Shaping a minibinder for a DUF985 domain protein

How can a small protein hold a surface that mixes oily rings, charged side chains and exposed backbone? Nonpolar groups need close-fitting neighbours, while polar groups need partners to replace the water they lose. That is the problem posed by this site on the DUF985 domain-containing protein of Polysphondylium violaceum. None of these binders has been made or tested, and every structure and binding effect is a prediction.

The target sequence: MNTKEYWIEKLKLVPHFEGGYYRETIKSKELVKVGDKPEKKLFSCIYFLMDVSDSACFHSVKCDEMWYFHYGSCLNVHCLKPDGSYELVRLGNNPDNGEVFQSCIQSNNIFGAAVEKDSEFGFAIASIQVMPGFDMSDFKLYPRSKLLEMFTDQKTIINQMAQEDPSMNQEKPLPISE

The starting binder, 71 residues long: MLKNFGPGTKEGRKRVIEGLEGVLKYLEEYEPDEKEKIKEIKKYLKILKKDKVSKKEWNESVEFVMELQHI

Predicted starting complex, target first:
Amino acid sequence: MNTKEYWIEKLKLVPHFEGGYYRETIKSKELVKVGDKPEKKLFSCIYFLMDVSDSACFHSVKCDEMWYFHYGSCLNVHCLKPDGSYELVRLGNNPDNGEVFQSCIQSNNIFGAAVEKDSEFGFAIASIQVMPGFDMSDFKLYPRSKLLEMFTDQKTIINQMAQEDPSMNQEKPLPISE
Amino acid sequence: MLKNFGPGTKEGRKRVIEGLEGVLKYLEEYEPDEKEKIKEIKKYLKILKKDKVSKKEWNESVEFVMELQHI
């Protein structure tokens, strides 16, 4: 049985500061201009490993993302669509459970991701290709209160996946000097 | 969590350090010719491991790791 640590080493993955493990595998040298936006790389691609203890909170990017499942537990991608509806994309290798090998998460979705808790592996590995290439100016994180205003019929998934306010029982922040 | 740009929290500083250390280890082993990037990562690791980190130092470190680990 190949463990999470086996795959981190074999794929040369590094921790991401926002959670999970990744490595950029392909970076296009070609540039493209889409609409009025500055030029961007034509695409980029990463390996991405998410542990069951990690999650990607609801966020948006201004590009399409192709997600390709490779190994491990079912990787759930939770999508809030512009029309107010919710879609669950289940990435995995068991079609009898409604799992698909690949899916496109469109640029106009607000989405988050988590590994299914009843998984045998406790982690999932995917490739993510973004088109055009990712830029931090395209990224937006959505707090719970804003999502609840935008999606009145989706309270359960928003409470589960949105960025939370700080807990009342937390340690004080580390000192930051002026 | 996908993004942690709040005040310099214990968890936030830990995550930024872990990201920088991961990239540093990768570069030193597989891309040692990236000498300026390696030097820059080491600079921010030294800053972030101090007992106190200024607000300016924190903001610069977060900006650096965001550019370094863009997805």

Each mutant is built on and compared with the template, the best design so far. All mutations are in the binder.

1. Binder Q69, at the end of helix 3, hydrogen-bonds to target P15, H16 and F17 and packs against target H16, F17 and Y22. The terminal I71 rests on target I46. Are Q69P and I71T together predicted to impair binding? Yes, they are, and the mutant has no reliable pose. Proline lacks glutamine's side-chain amide and disrupts helices, which could explain the loss, but the smaller, more polar threonine may contribute.

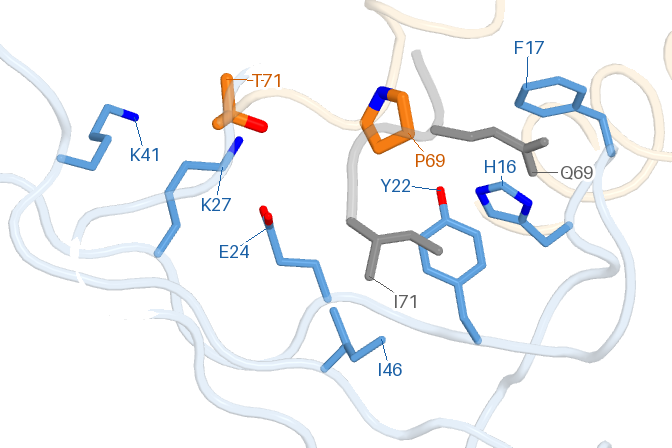
Q69P and I71T laid onto the template's pose near target H16, F17, Y22 and I46, with old side chains gray, new ones orange and target residues blue. These views use one predicted model apiece and draw its polar contacts as dashes; the text follows the consensus of the predictions, so the two can differ.

2. Binder M1 pairs its backbone with target E18 and S55, while G22 in helix 1 grazes target V14 and P15. Is predicted binding enhanced by M1L with G22P? No, it is diminished, and no dependable complex emerges. Leucine can offer the same backbone bonds as methionine, so a proline in mid-helix is the likelier cause, though the pair is not separated.

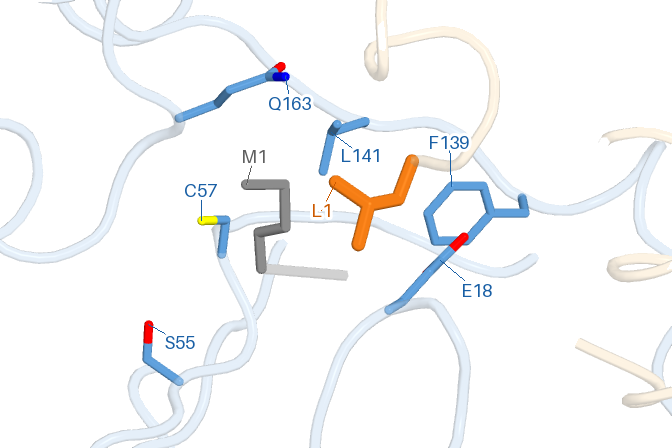
M1L laid onto the template's pose near target E18, S55 and L141.

3. Binder I71 lies against target I46. Can I71L be expected to out-bind the template? No, it roughly ties and is not kept. Leucine touches the same residue, suggesting that these similarly sized hydrocarbons serve about equally well.

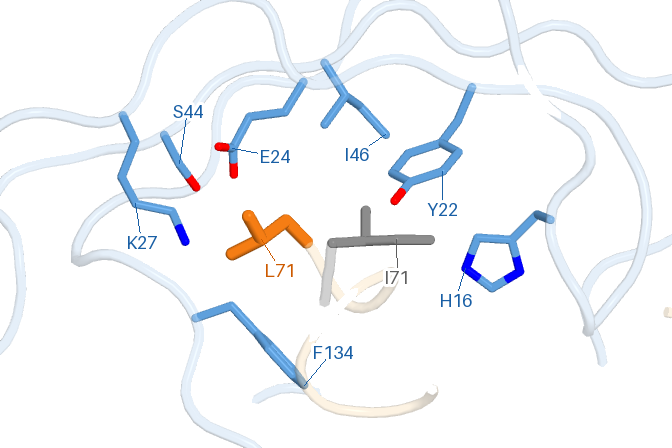
I71L with target Y22, S44 and I46.

4. Which way does I71P, again replacing the isoleucine on target I46, shift predicted affinity? Upward, and this mutant becomes the template. Proline keeps that contact, adds target V130 and hydrogen-bonds through its backbone to target S44. The pose shifts, bringing binder E67 against target M136, while M1 loses its bond to target E18 and Q69 its packing on target F17. Since leucine brings no gain, the ring's shape and stiffness probably matter more than oiliness alone.

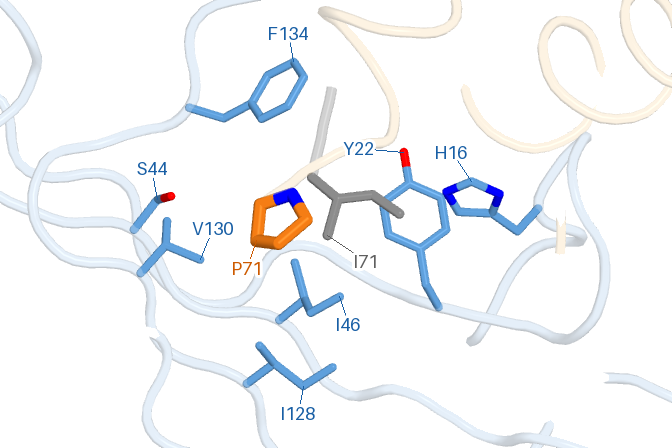
I71P with target S44, I46 and V130.

5. Binder V65 in helix 3 packs against target F17. Does V65I impair modelled binding? No, it improves binding and is carried forward. Isoleucine stays on the ring, and binder V16 now meets it too. The extra carbon plausibly makes a snugger nonpolar pocket for this phenylalanine.

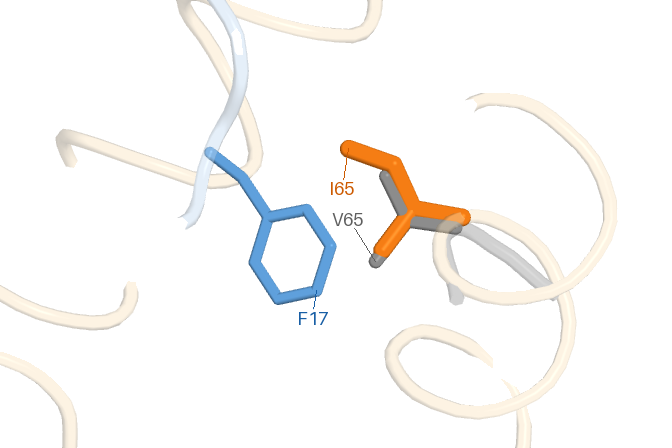
V65I beside target F17.

6. Binder P7, in the opening loop, only brushes target N169, Q170, E171 and L174. Is computed binding enhanced by P7A? No, it is diminished. Alanine makes no lasting contact, and although binder T9 reaches target E171, binder V23 leaves target Y22. Proline may help by holding the loop in shape.

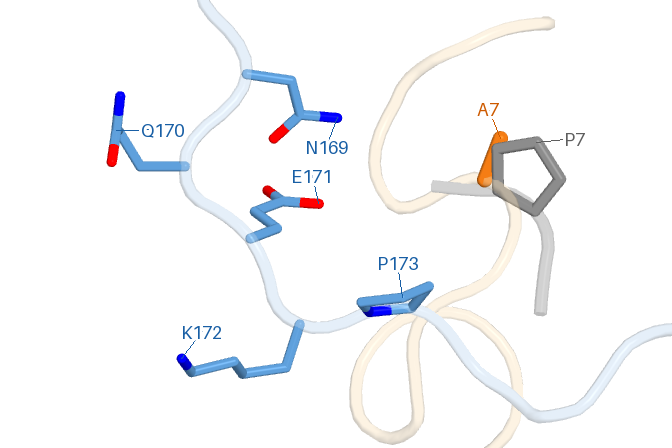
P7A near target N169, Q170 and E171.

7. Binder R13 in helix 1 leans on target I176. Can R13S out-bind the template in the predictions? No, it falls short. Serine has no stable partner, and binder V16 loses target F17. Arginine's long carbon stem can act as a packing surface, and serine is probably too short to replace it.

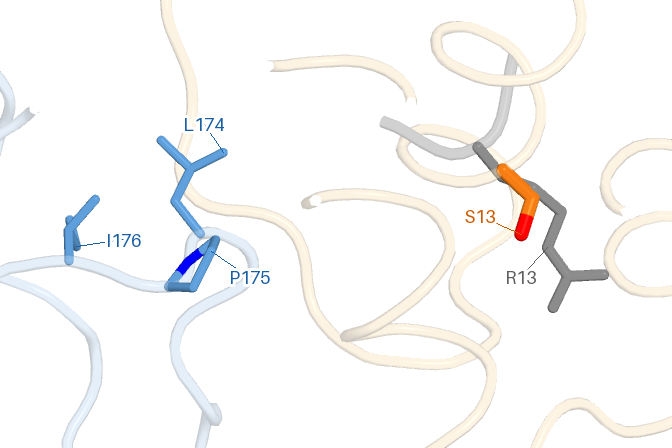
R13S near target L174, P175 and I176.

8. Binder G22 makes only glancing contact with target V14 and P15. In which direction does G22K move expected affinity? Sharply downward, with no trustworthy pose. Lysine suits helices, so crowding is the likelier explanation: helix 1 may pass too close to the target for a long side chain. The earlier G22P mutant is consistent with a need for glycine here.

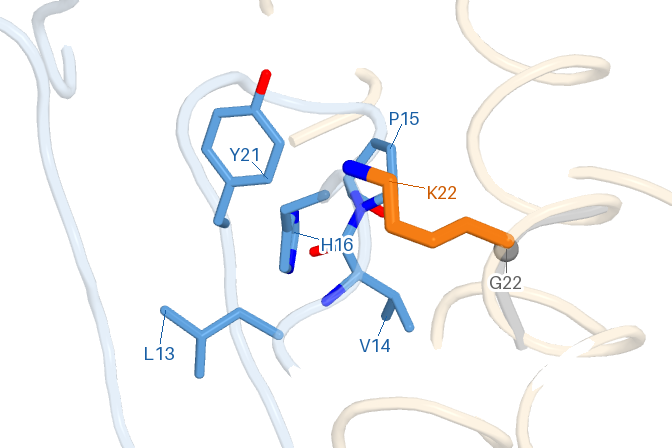
G22K laid onto the template's pose near target V14, P15 and H16.

9. Binder S54 sits in a loop without a steady target partner. Does S54T impair predicted binding? No, binding is left about intact, and the template stands. Threonine just skims target P173, apparently too lightly for its added methyl group to matter.

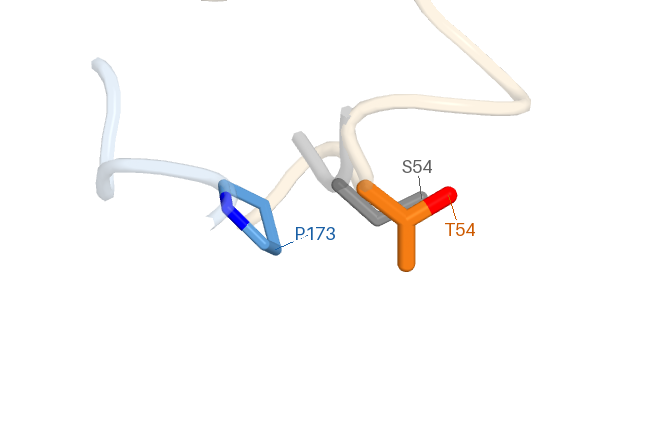
S54T near target P173.

10. The binder's own E18, in helix 1, lightly touches target P15. Is modelled binding enhanced by E18Q? No, it is essentially unaltered, and the mutation is set aside. Glutamine makes the same faint contact, so the charge seems to count for little here.

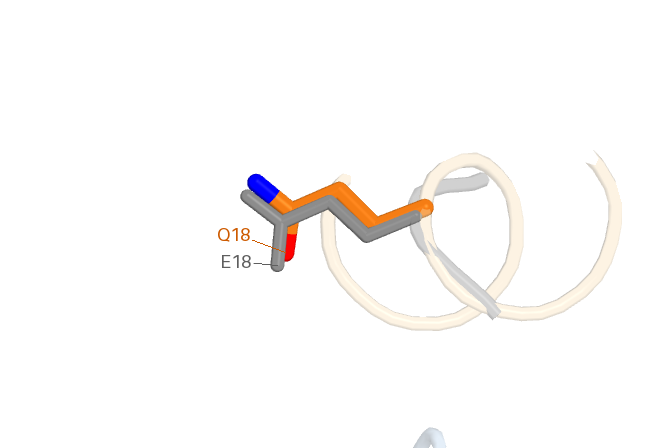
E18Q, with no target residue close enough to be drawn.

11. Binder V53 has no persistent target contact, whereas Q69 hydrogen-bonds to target P15, H16 and F17 and packs on target H16 and Y22. Can V53Q with Q69W be expected to out-bind the template? No, it falls far short. Q53 finds no partner. W69 keeps the bonds to target P15 and H16 and packs on target F17, but loses the bond to its backbone. The pose shifts, separating binder V23 from target Y22 and P71 from target V130. A bulky ring may fit poorly where an amide belongs, though V53Q could share the blame.

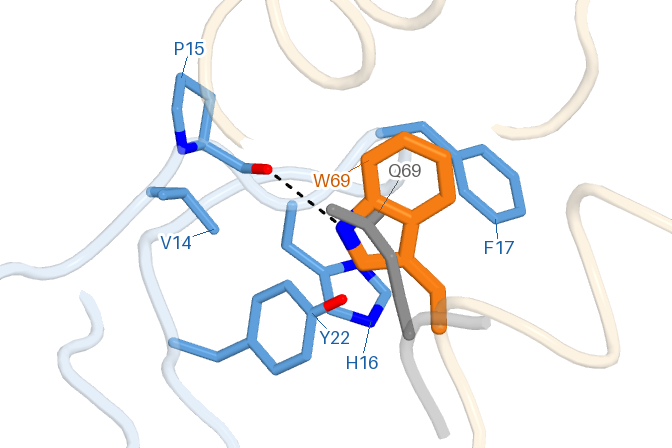
Q69W with target P15, H16, F17 and Y22.

12. Binder R15 in helix 1 packs on target F17. Which way does R15M shift computed affinity? Steeply downward. Methionine touches both target F17 and E18, and binder E63 gains target M136, while binder L2 loses target E18. These contacts do not explain so large a drop. Arginine's positive charge may suit the neighbourhood of an aromatic ring and an acid better than a neutral chain does.

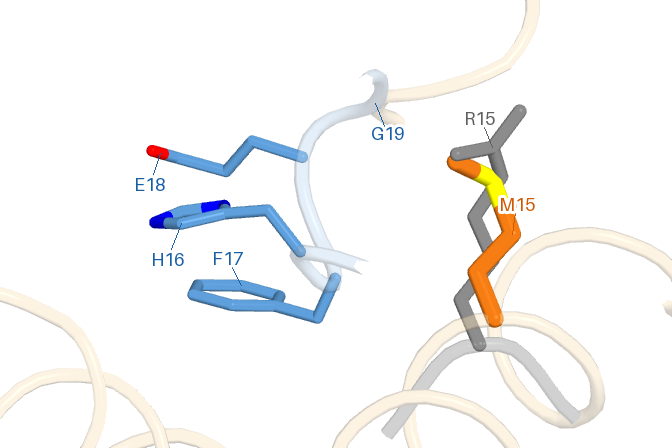
R15M beside target F17 and E18.

13. Binder H70, just beyond helix 3, hydrogen-bonds to target E18 and packs on target F134. Is H70L predicted to impair binding? Yes, severely, and no credible pose remains. Leucine can pack but its side chain cannot hydrogen-bond, so this spot probably needs histidine's combination of a flat ring and polar nitrogens.

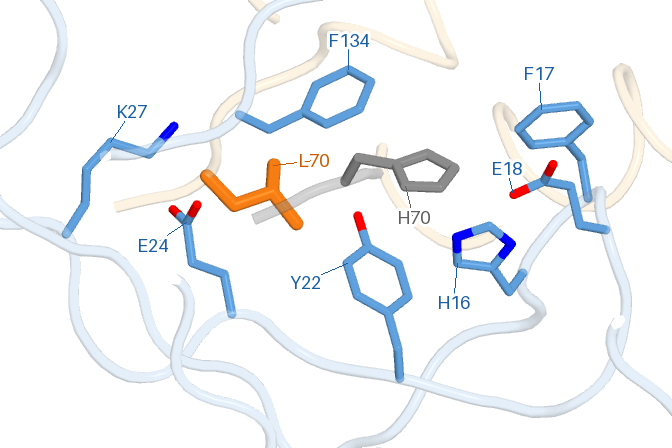
H70L laid onto the template's pose near target H16, E18 and F134.

14. In binder helix 1, K10 scarcely reaches target S177 and V23 packs on target Y22. Is predicted binding enhanced by K10E with V23E? Yes, it is, and both enter the template. E10 pairs its backbone with target K172 and packs on target K172 and L174, while E23 hydrogen-bonds to target Y22. Binder G8 and T9 gain bonds to target L174 and E171, respectively, although R15 and V16 lose target F17 and P71 loses target I46. The gain may come from a better hold on the target's tail, a polar partner for its tyrosine, or both, so neither mutation can take sole credit.

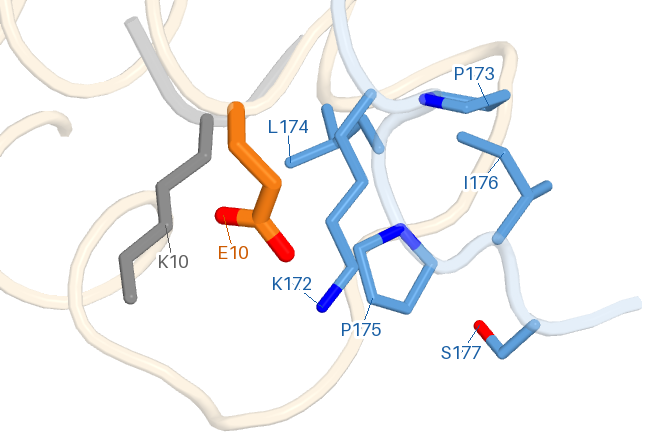
K10E alongside target K172, P173, L174 and S177.

15. Binder E23 hydrogen-bonds to target Y22. Can E23D out-bind the template in the model? No, it falls short. Aspartate keeps the bond and also packs on the tyrosine. Elsewhere, binder M1 and F5 gain contacts, but L2 loses target H59, K52 loses target P175 and Q69 its packing on target F17. The shorter acid may reach its partner only at the cost of fit elsewhere.

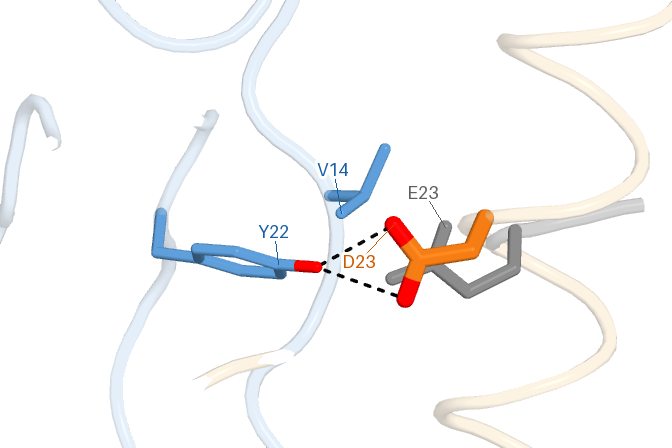
E23D with target V14 and Y22.

16. Binder Q69 bonds to target P15, H16 and F17, while H70 bonds to target E18 and packs on target H16, F134 and M136. Where do Q69F and H70F together send predicted affinity? Far downward, without a convincing pose. Their effects cannot be separated, but both remove side-chain hydrogen bonding, which aromatic bulk apparently cannot replace.

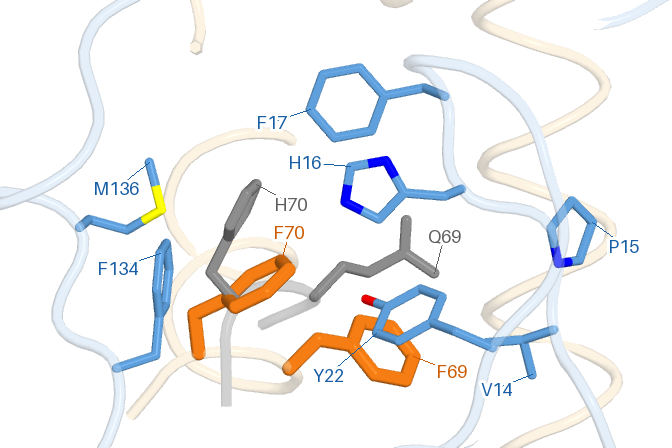
Q69F and H70F laid onto the template's pose near target H16, F17, Y22 and F134.

The best design overall is mutant 14, which carries K10E, V23E, V65I and I71P. It is predicted to bind far better than the starting design, and its modelled interface is confident.

Its sequence: MLKNFGPGTEEGRKRVIEGLEGELKYLEEYEPDEKEKIKEIKKYLKILKKDKVSKKEWNESVEFIMELQHP

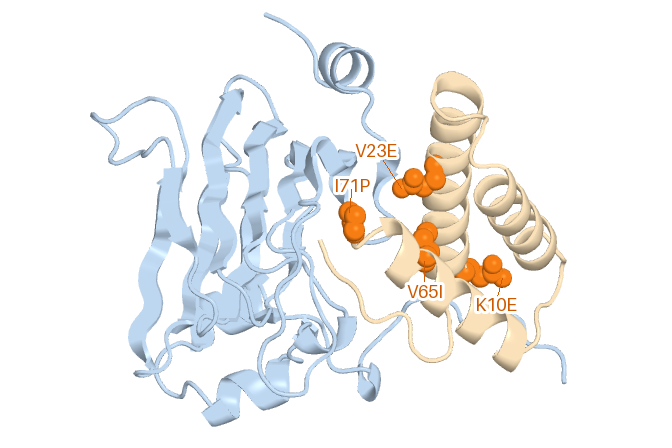
The final complex, with the target pale blue, the binder pale orange and side chains that differ from the start shown as orange spheres.

What, then, does this target want? The predictions favor nonpolar packing around target F17, supplied by binder F5, I65 and M66, with isoleucine preferred to valine at 65. Beside that patch they favor precise polar partners: binder Q69 for the backbone of target P15 and F17, and H70 between target E18 and F134. Proline does best of the residues tried at binder 71, where it finally rests on target Y22 and E24.

Along helix 1, they favor glycine at 22, arginine at 13 and 15, and the glutamates introduced together at 10 and 23, with the longer acid preferred opposite target Y22. The target's tail, from E171 to S177, is held by backbone bonds from binder G8, E10, V53 and S54, packing from R13 and W58, and a salt bridge from K3. Conservative changes at binder 18 and 54 make little difference when tried.

The predictions argue against crowding binder position 22, trading P7 for alanine, shortening R13 or E23, and replacing R15, Q69 or H70 with hydrophobic residues, although Q69 is only ever changed alongside another residue. They favor extra hydrocarbon where it fills out existing packing, and keeping the polar groups that surround it.